Designing a minibinder against a Moniliophthora roreri serine protease inhibitor

The binder covers a surface made mostly of loops on a serine protease inhibitor from the fungus Moniliophthora roreri. A long stretch rich in hydrophobic residues and prolines runs beside a second loop bearing an arginine and a tyrosine. Every complex described here is a computer model, and every outcome is a prediction, with nothing measured.

Target sequence: MSLKPGLYYIQNRRRYIGSSGEEPPNAQRVIVLPDGVRAPRWLVEKLDDDRYIIKVEEPDGSHASAATVDDKIFVRVEKSEAWHIIPDERGGKDSYVIASADERYKGWVAPEEPEDQILYRLLIVGPSFPPFYPPNETFQFLPVPRE

Starting binder, a helical protein of 94 residues: SSEANMSEEEYVRTLARLLGSDDEEEARELIEAEDNYLFAETDEDREEAAEALLEVVDRLDPDRAQQLRDAIQAGNVAYASYLLHQWVEEGYRQ

Backbone model:
């Protein structure tokens, strides 16, 4: 089922995803948050039937869009990139793979350790239908009400 | 749902065509070898699955088998997955 635009928390393996807060506001690393850190809300906007913009809501109410720099995921104020948000049918209705709209075999890969950055890598896609994806390539988008 | 079966059927049919076979069971055997390689739990299981996978692919296309062997020797499972799916997608789009 395609993801509806709206506000979400994003998780991988029950760990929240957010910006690091340690870089300049216009370009922050997207990381696996450590336990106990307040999770940010993510605004998911739809460009068309297939493509999304994924923005983190900063504490000051501003938004920064997910973008790639080399092999890593950042949130940037002045640059946005389009993503495919592909249902992970085996993982349930909240589970998705986030793939680049520009380099369609690449996408978000969560590292094993908290505080490490989300990577931009080639995705492993199992040969069955529906495909099986490794757990580090799946992200759960948990709806929140918009204010 | 019926759409899931149709998509898998198209994938299997494409593989069978690439293998030059009327027997979709050969294509399903390749799918199993690929799955065993991609999701092996131990290095020993992965090495065994890699040998089986390369044997099948080499019969199909020695140049593609060499690309796959290079990815496997480098330990780059994601690139091996990419190569396999890229090849099927190229055949399916035609």
């Amino acid at each position: 089922m395609s993801l509806k635009p709206g506000l979400y928390y994003i998780q991988n393996r029950r760990r929240y995803i957010g910006s690091s807060g340690e870089e300049p506001p216009n370009a922050q690393r997207v990381i696996v948050l450590p336990d106990g850190v307040r999770a940010p809300r993510w605004l998911v906007e739809k460009l068309d039937d297939d493509r999304y913009i994924i923005k983190v809501e900063e504490p000051d109410g501003s938004h920064a869009s997910a973008a790639t720099v080399d092999d890593k995921i950042f949130v940037r104020v002045e640059k946005s990139e389009a993503w495919h948000i592909i249902p992970d049918e085996r993982g349930g209705k909240d589970s998705y793979v986030i793939a680049s709209a520009d380099e369609r075999y690449k996408g978000w890969v969560a590292p094993e350790e908290p505080e490490d950055q989300i990577l931009y890598r080639l995705l492993i896609v199992g040969p069955s239908f529906p495909p099986f994806y490794p757990p580090n390539e799946t992200f759960q988008f948990l709806p929140v009400p918009r204010e | 749902s019926s759409e899931a079966n149709m998509s898998e059927e198209e994938y299997v049919r494409t593989l069978a065509r690439l293998l030059g076979s009327d027997d979709e069971e050969e294509a399903r055997e390749l799918i199993e070898a690929e799955d065993n390689y991609l999701f092996a739990e131990t290095d020993e299981d992965r090495e065994e699955a890699a040998e089986a996978l390369l044997e099948v692919v080499d019969r199909l296309d020695p140049d593609r088998a060499q690309q796959l062997r290079d990815a496997i020797q480098a330990g780059n499972v994601a690139y091996a997955s990419y190569l396999l799916h890229q090849w099927v997608e190229e055949g399916y789009r035609q």

At the outset, binder helices 1 and 2 meet the long stretch between target Ile124 and Pro134, while helix 5 lies against target Arg104, Tyr105, Leu122, Ile124 and Val125. Each mutant is made from, and compared with, the parent, meaning the best design so far. Replacements are always in the binder.

Does Glu3Lys weaken the interaction between binder and target?

Result: No, the interaction is predicted to tighten, and this mutant becomes the parent. Position 3 lies in the binder's N-terminal loop, where neither glutamate nor lysine makes a steady target contact in these models. Removing a negative charge from an acidic binder may help, but the contacts do not explain the gain.

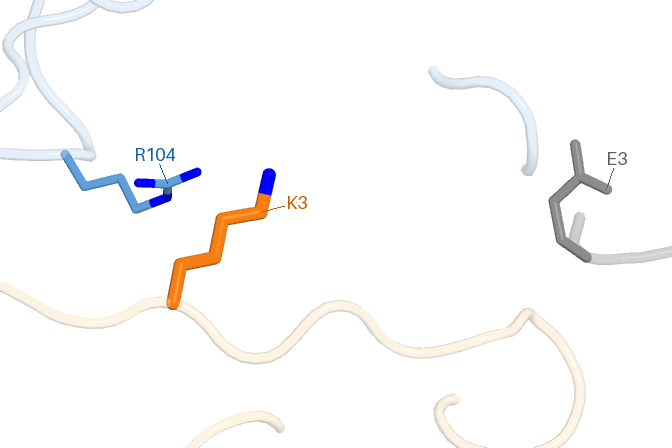
Glu3Lys near target Arg104, with the old binder laid onto the new pose; in close-ups the old side chain is gray, the new one orange and target residues blue. Here and below, any dashes link polar atoms that lie close in one sampled model; the discussion ignores those that don't recur across predictions.

What happens to binding with Lys3Glu, Leu38Phe, Val77Lys and Ala78Ser together?

Result: Predicted binding gets much weaker, with no reliable pose. In the parent, Leu38 in helix 2 rests on target Ile124, Val77 in helix 5 grazes it, and Ala78 touches both Leu122 and Ile124 of the target. Adding bulk, charge and polarity around this hydrophobic patch, while undoing the earlier gain, offers several possible causes.

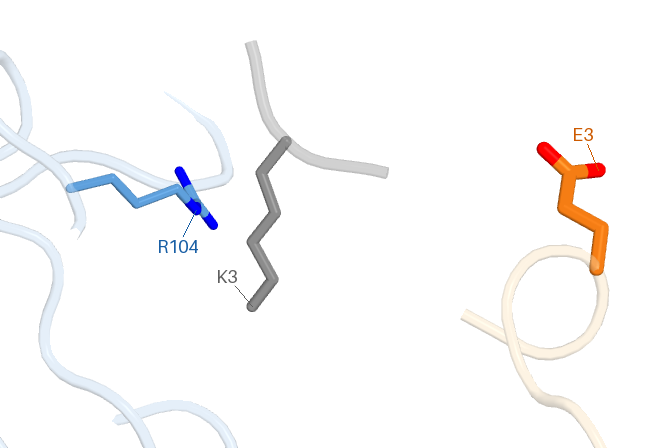
Lys3Glu near target Arg104, with the mutant laid onto the parent's pose.

Does the Val77Leu mutant outperform the parent at binding?

Result: Yes, it is predicted to outperform by a wide margin, and it becomes the parent. Leucine, one carbon longer, settles against target Ile124, which valine hardly reached, and probably fills a gap. Binder Ala78 loses its contact with Ile124, but binder Tyr11 now meets target Pro127, and binder Asp35 gains a hydrogen bond to target Ser128 and contact with Phe132.

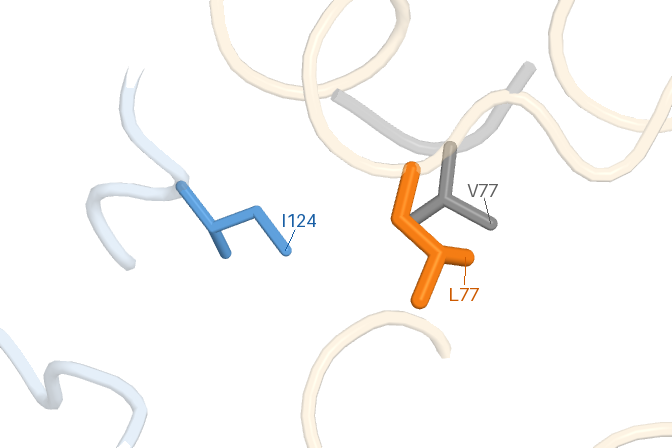
Val77Leu beside target Ile124.

If you tried Leu30Phe, what outcome for binding would you anticipate?

Result: A steep predicted decline, with no dependable placement on the target. Leu30 in helix 2 has no steady target contact, so the interface offers no explanation. The larger ring might disturb the packing of the binder's own helices.

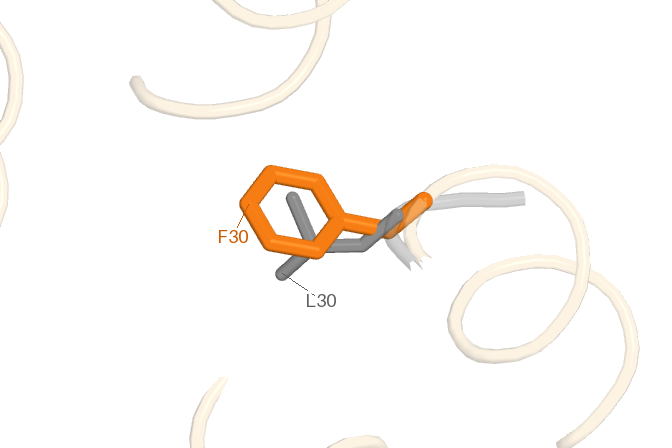
Leu30Phe, with the mutant laid onto the parent's pose and no target residue near enough to draw.

Would you expect Leu38Phe alone to help the binder engage the target?

Result: No, it should hinder engagement severely, and the model settles on no convincing complex. Leucine here lies against target Ile124. Phenylalanine is also hydrophobic, so its size and flat shape are the likely problem. This replacement could by itself account for the earlier four-replacement loss, though its companions may have been harmful too.

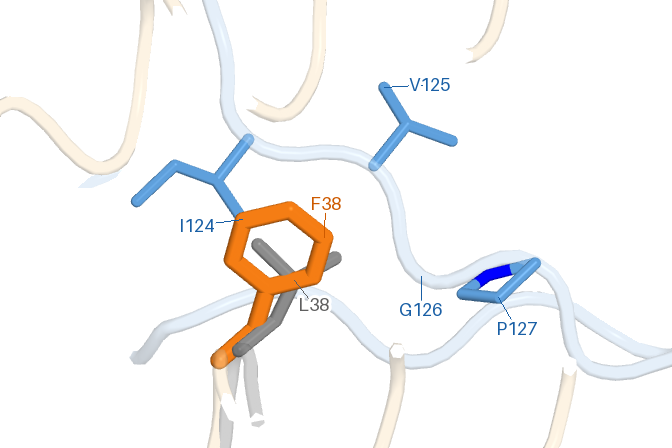
Leu38Phe beside target Ile124, Val125, Gly126 and Pro127.

Does Asp35Asn weaken the interaction?

Result: Yes, the predicted interaction weakens greatly. Asparagine at this helix 2 position keeps the contact with target Pro127 and the hydrogen bond to Ser128, but loses Phe132. Binder Lys3, which in the current parent hydrogen-bonds to the backbone of target Gly126 and Ser128 and touches Phe129, loses those contacts as well. The aspartate's negative charge may help hold that lysine in place, which a neutral amide would do poorly.

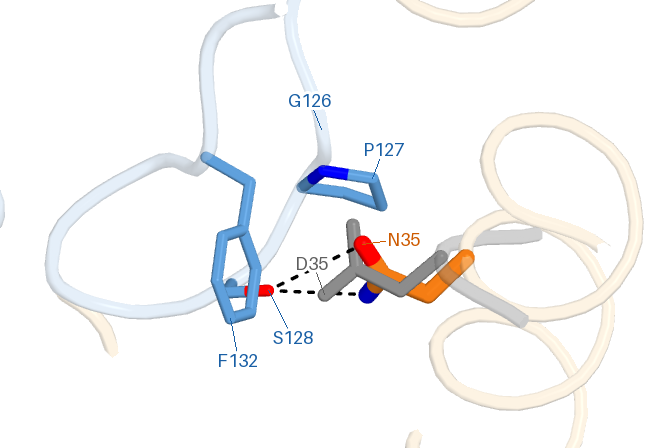
Asp35Asn with target Gly126, Pro127, Ser128 and Phe132.

What happens to binding if we combine Ser2Pro, Glu34Met, Asp58Gln and Gln86Met?

Result: Predicted binding improves, and all four pass into the new parent. Where binder Ser2 touched only target Tyr105, Pro2 nestles against target Ile86, Tyr105 and Val125, and its backbone hydrogen-bonds to Arg104 and Tyr105. Binder Met34 retains the glutamate's contact with target Pro127, offering it a less polar partner. Binder Met86 in helix 5 leans on target Tyr105, which glutamine only brushed, while position 58 in helix 3 makes no steady contact either way. An unfavorable approach of binder Arg93 to target Arg104 also disappears. Pro2 shows the most new contact, but no replacement can be credited individually.

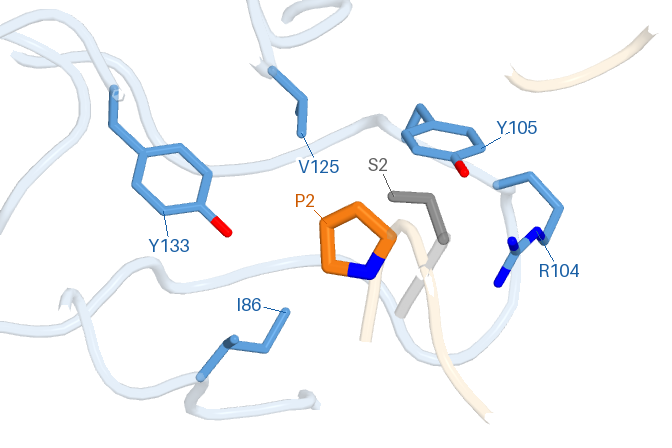
Ser2Pro with target Ile86, Arg104, Tyr105, Val125 and Tyr133.

Does the Glu89Phe mutant bind better than the parent?

Result: No, it is predicted to underperform badly. Glu89 in helix 5 forms a salt bridge with target Arg104 and a hydrogen bond to Tyr105. Phenylalanine can form neither and lies against target Pro127 instead. Binder Arg93 again approaches the like-charged Arg104, and binder Pro2 loses Tyr105 and Val125. The few contacts gained elsewhere apparently cannot replace a well-matched acid.

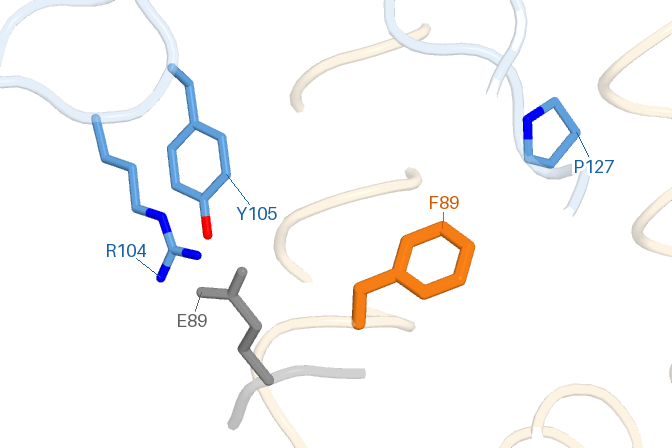
Glu89Phe with target Arg104, Tyr105 and Pro127.

What would you anticipate from Phe39Arg, Ala78Asn, His85Gln and Glu89Pro together?

Result: A large predicted decline, with a shifted pose. Phe39 in helix 2 spans target Ile124, Gly126, Phe132, Tyr133 and Pro134; arginine keeps only Phe132 and brings its charge near target Arg90. Binder Pro89 gives up the bonds to target Arg104 and Tyr105 and may distort its helix. Binder Gln85 trades histidine's hydrogen bond to the target Val125 backbone for one to Leu123. New links, including binder Asn78 to the target Leu122 backbone and binder Glu90 to target Arg104, do not compensate. The blame cannot be divided among the four.

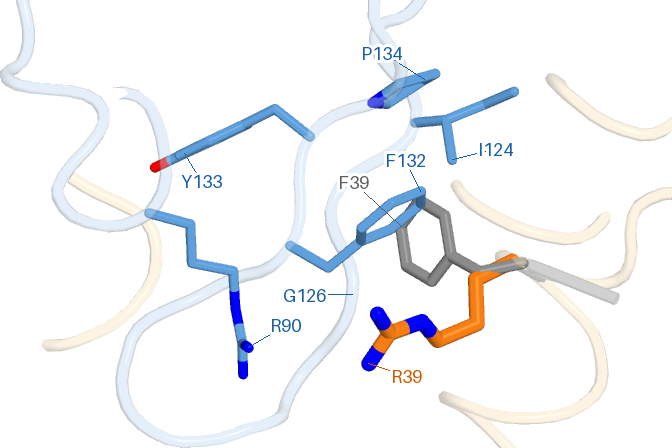
Phe39Arg with target Arg90, Ile124, Gly126, Phe132, Tyr133 and Pro134.

Would you expect Lys3Glu, Glu8Thr, Phe39Tyr and Leu77Gln together to help engagement?

Result: No, they should hinder it greatly, and no trustworthy pose emerges. Lys3 in the parent hydrogen-bonds to the backbone of target Gly126, Pro127 and Ser128, whose carbonyl oxygens would suit an amine better than an acid. Glu8 in helix 1 rests on target Phe129, which threonine may not reach. Tyr39 and Gln77 add polar groups at hydrophobic contacts. Any of these could contribute.

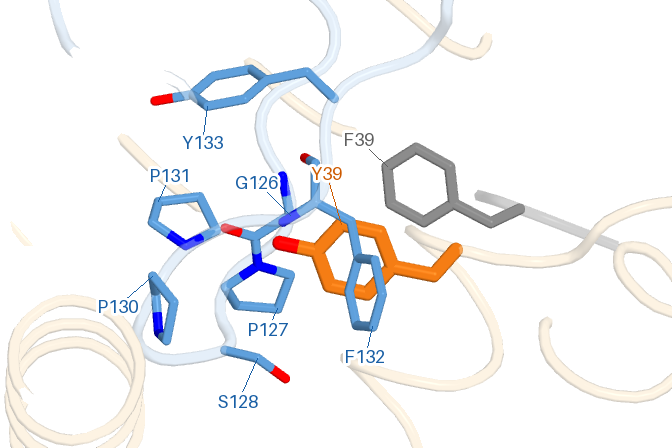
Phe39Tyr, laid onto the parent's pose, with target Gly126, Pro127, Ser128, Pro130, Pro131, Phe132 and Tyr133.

Does Ser1Pro weaken the interaction?

Result: No, the predicted interaction is essentially unaffected, and the parent stays. The terminal serine only skims target Ile86 and Arg104, and proline makes no steady contact, so little seems to be at stake.

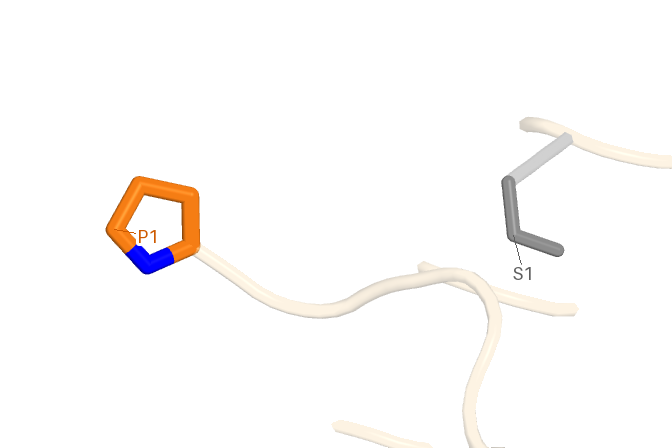
Ser1Pro, with the old binder laid onto the new pose and no target residue within drawing distance.

What happens to binding with Glu8Val, Ile31Trp, Phe39Trp and Ala78Phe together?

Result: Predicted binding falls sharply, and the binder has no reliable placement. Three replacements enlarge residues already touching the target: Ile31 on Pro127 and Ser128, Phe39 on the patch around Phe132, and Ala78 on Leu122. Crowding is plausible, although Val8 also changes the contact with target Phe129, and the effects cannot be separated.

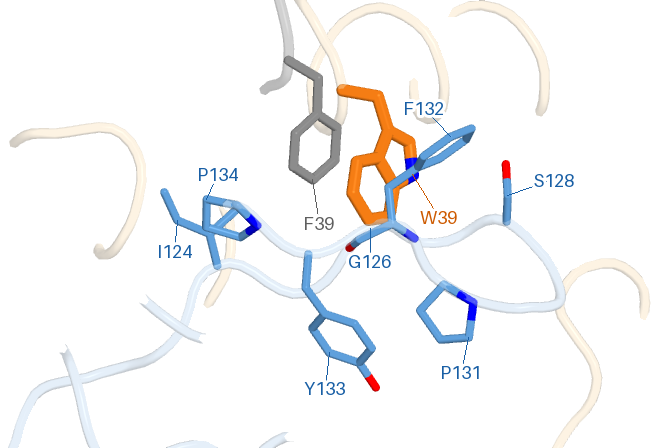
Phe39Trp, laid onto the parent's pose, with target Ile124, Gly126, Ser128, Pro131, Phe132, Tyr133 and Pro134.

Does the Ile31Lys mutant outperform the parent?

Result: No, it is predicted to fall far short, without a credible pose. Ile31 in helix 2 gives target Pro127 and Ser128 a compact hydrophobic surface. Lysine probably puts a charge where it is costly to shield from water.

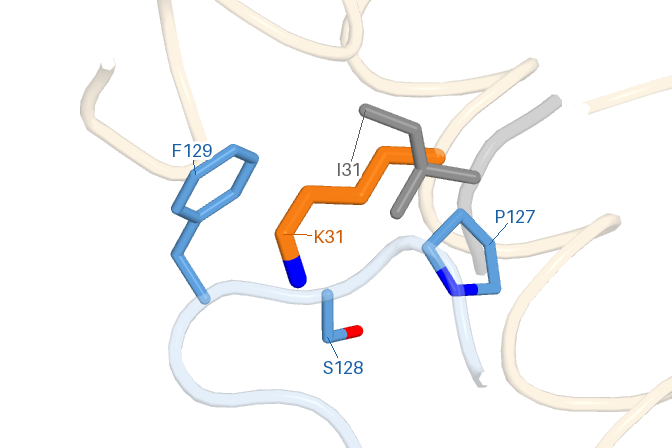
Ile31Lys, laid onto the parent's pose, with target Pro127, Ser128 and Phe129.

If you tried Met86Val, what would you anticipate?

Result: Essentially no predicted change, so methionine is retained. The shorter valine scarcely reaches target Tyr105, and binder Arg93 moves back toward target Arg104. The methionine's contact therefore seems to contribute little.

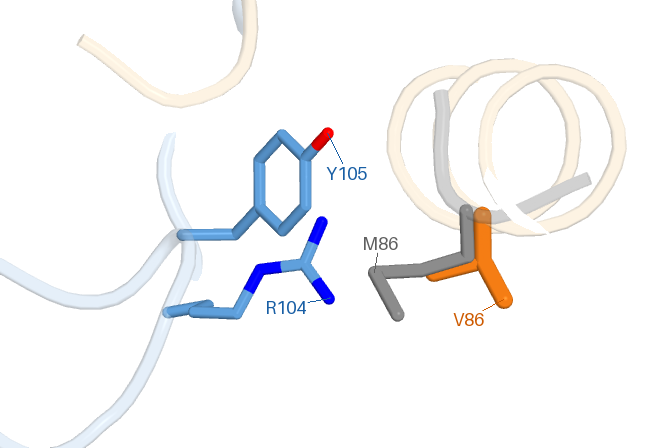
Met86Val with target Arg104 and Tyr105.

Would you expect Asn76Asp to help the binder engage the target?

Result: No, modeled engagement seems unaffected, and the parent is kept. Position 76 sits in the loop before helix 5, where neither residue steadily touches the target, so the added charge probably has little to act on.

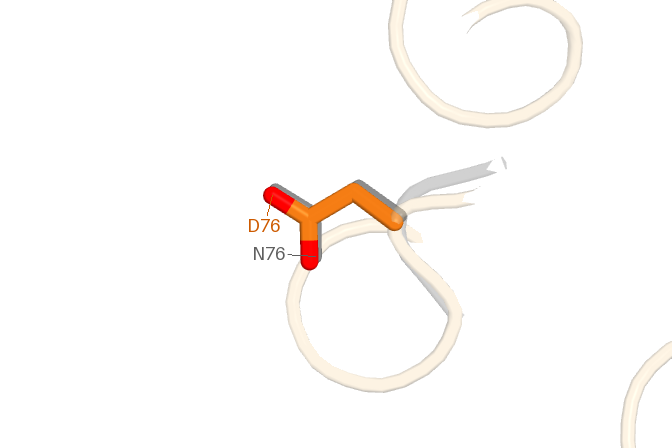
Asn76Asp, with no target residue close enough to draw.

Does Leu77Phe weaken the interaction?

Result: Yes, the predicted weakening is large, and no convincing complex forms. The space beside target Ile124 appears to be narrowly sized: valine hardly reaches, leucine fits, and phenylalanine is probably too bulky.

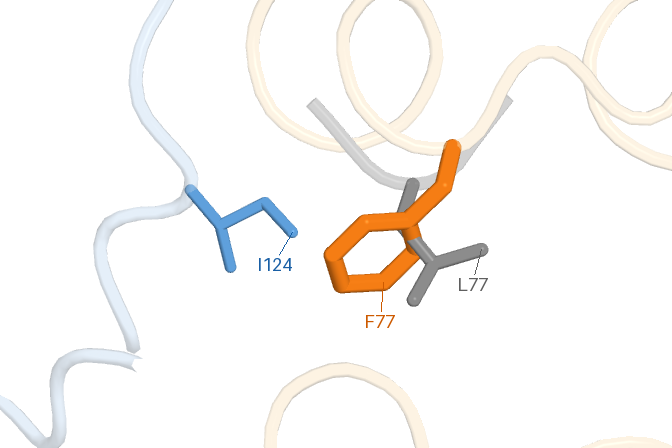
Leu77Phe beside target Ile124, with the mutant laid onto the parent's pose.

The best design overall carries Ser2Pro, Glu3Lys, Glu34Met, Asp58Gln, Val77Leu and Gln86Met. It is predicted to bind far better than the starting design, with a confidently modeled interface.

Final sequence: SPKANMSEEEYVRTLARLLGSDDEEEARELIEAMDNYLFAETDEDREEAAEALLEVVQRLDPDRAQQLRDAIQAGNLAYASYLLHMWVEEGYRQ

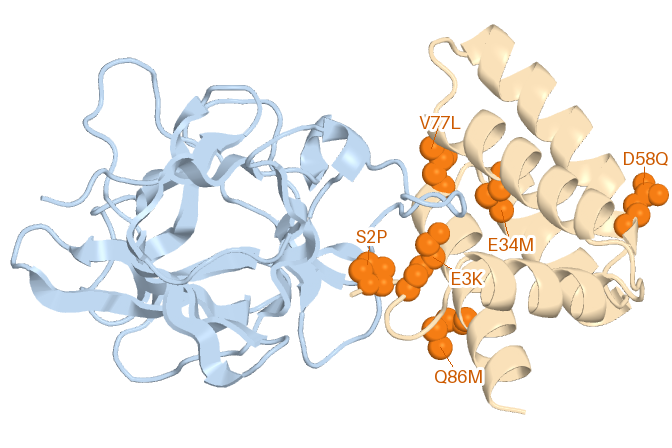
The final complex, with the target pale blue, the binder pale orange and side chains that differ from the start as orange spheres.

For this target, the predictions favor closely fitted hydrophobic side chains along the long stretch: binder Leu38 and Leu77 against target Ile124, and binder Ile31 against target Pro127. Binder Phe39 near target Phe132 and a small Ala78 on target Leu122 belong to the same surface, though they were changed only in combinations.

Among polar residues, the predictions favor binder Asp35 beside target Ser128, Lys3 along the backbone of the same loop, and Glu89 facing target Arg104 and Tyr105. The best model also has binder His85 bonded to the target Val125 backbone and binder Pro2 against target Tyr105, although neither was tested alone. Binder positions 1, 76 and 86 tolerate the replacements tried. The changes to avoid, according to the models, are phenylalanine at binder positions 30, 38 or 77, a positive charge at 31, and loss of the acid at 35 or 89.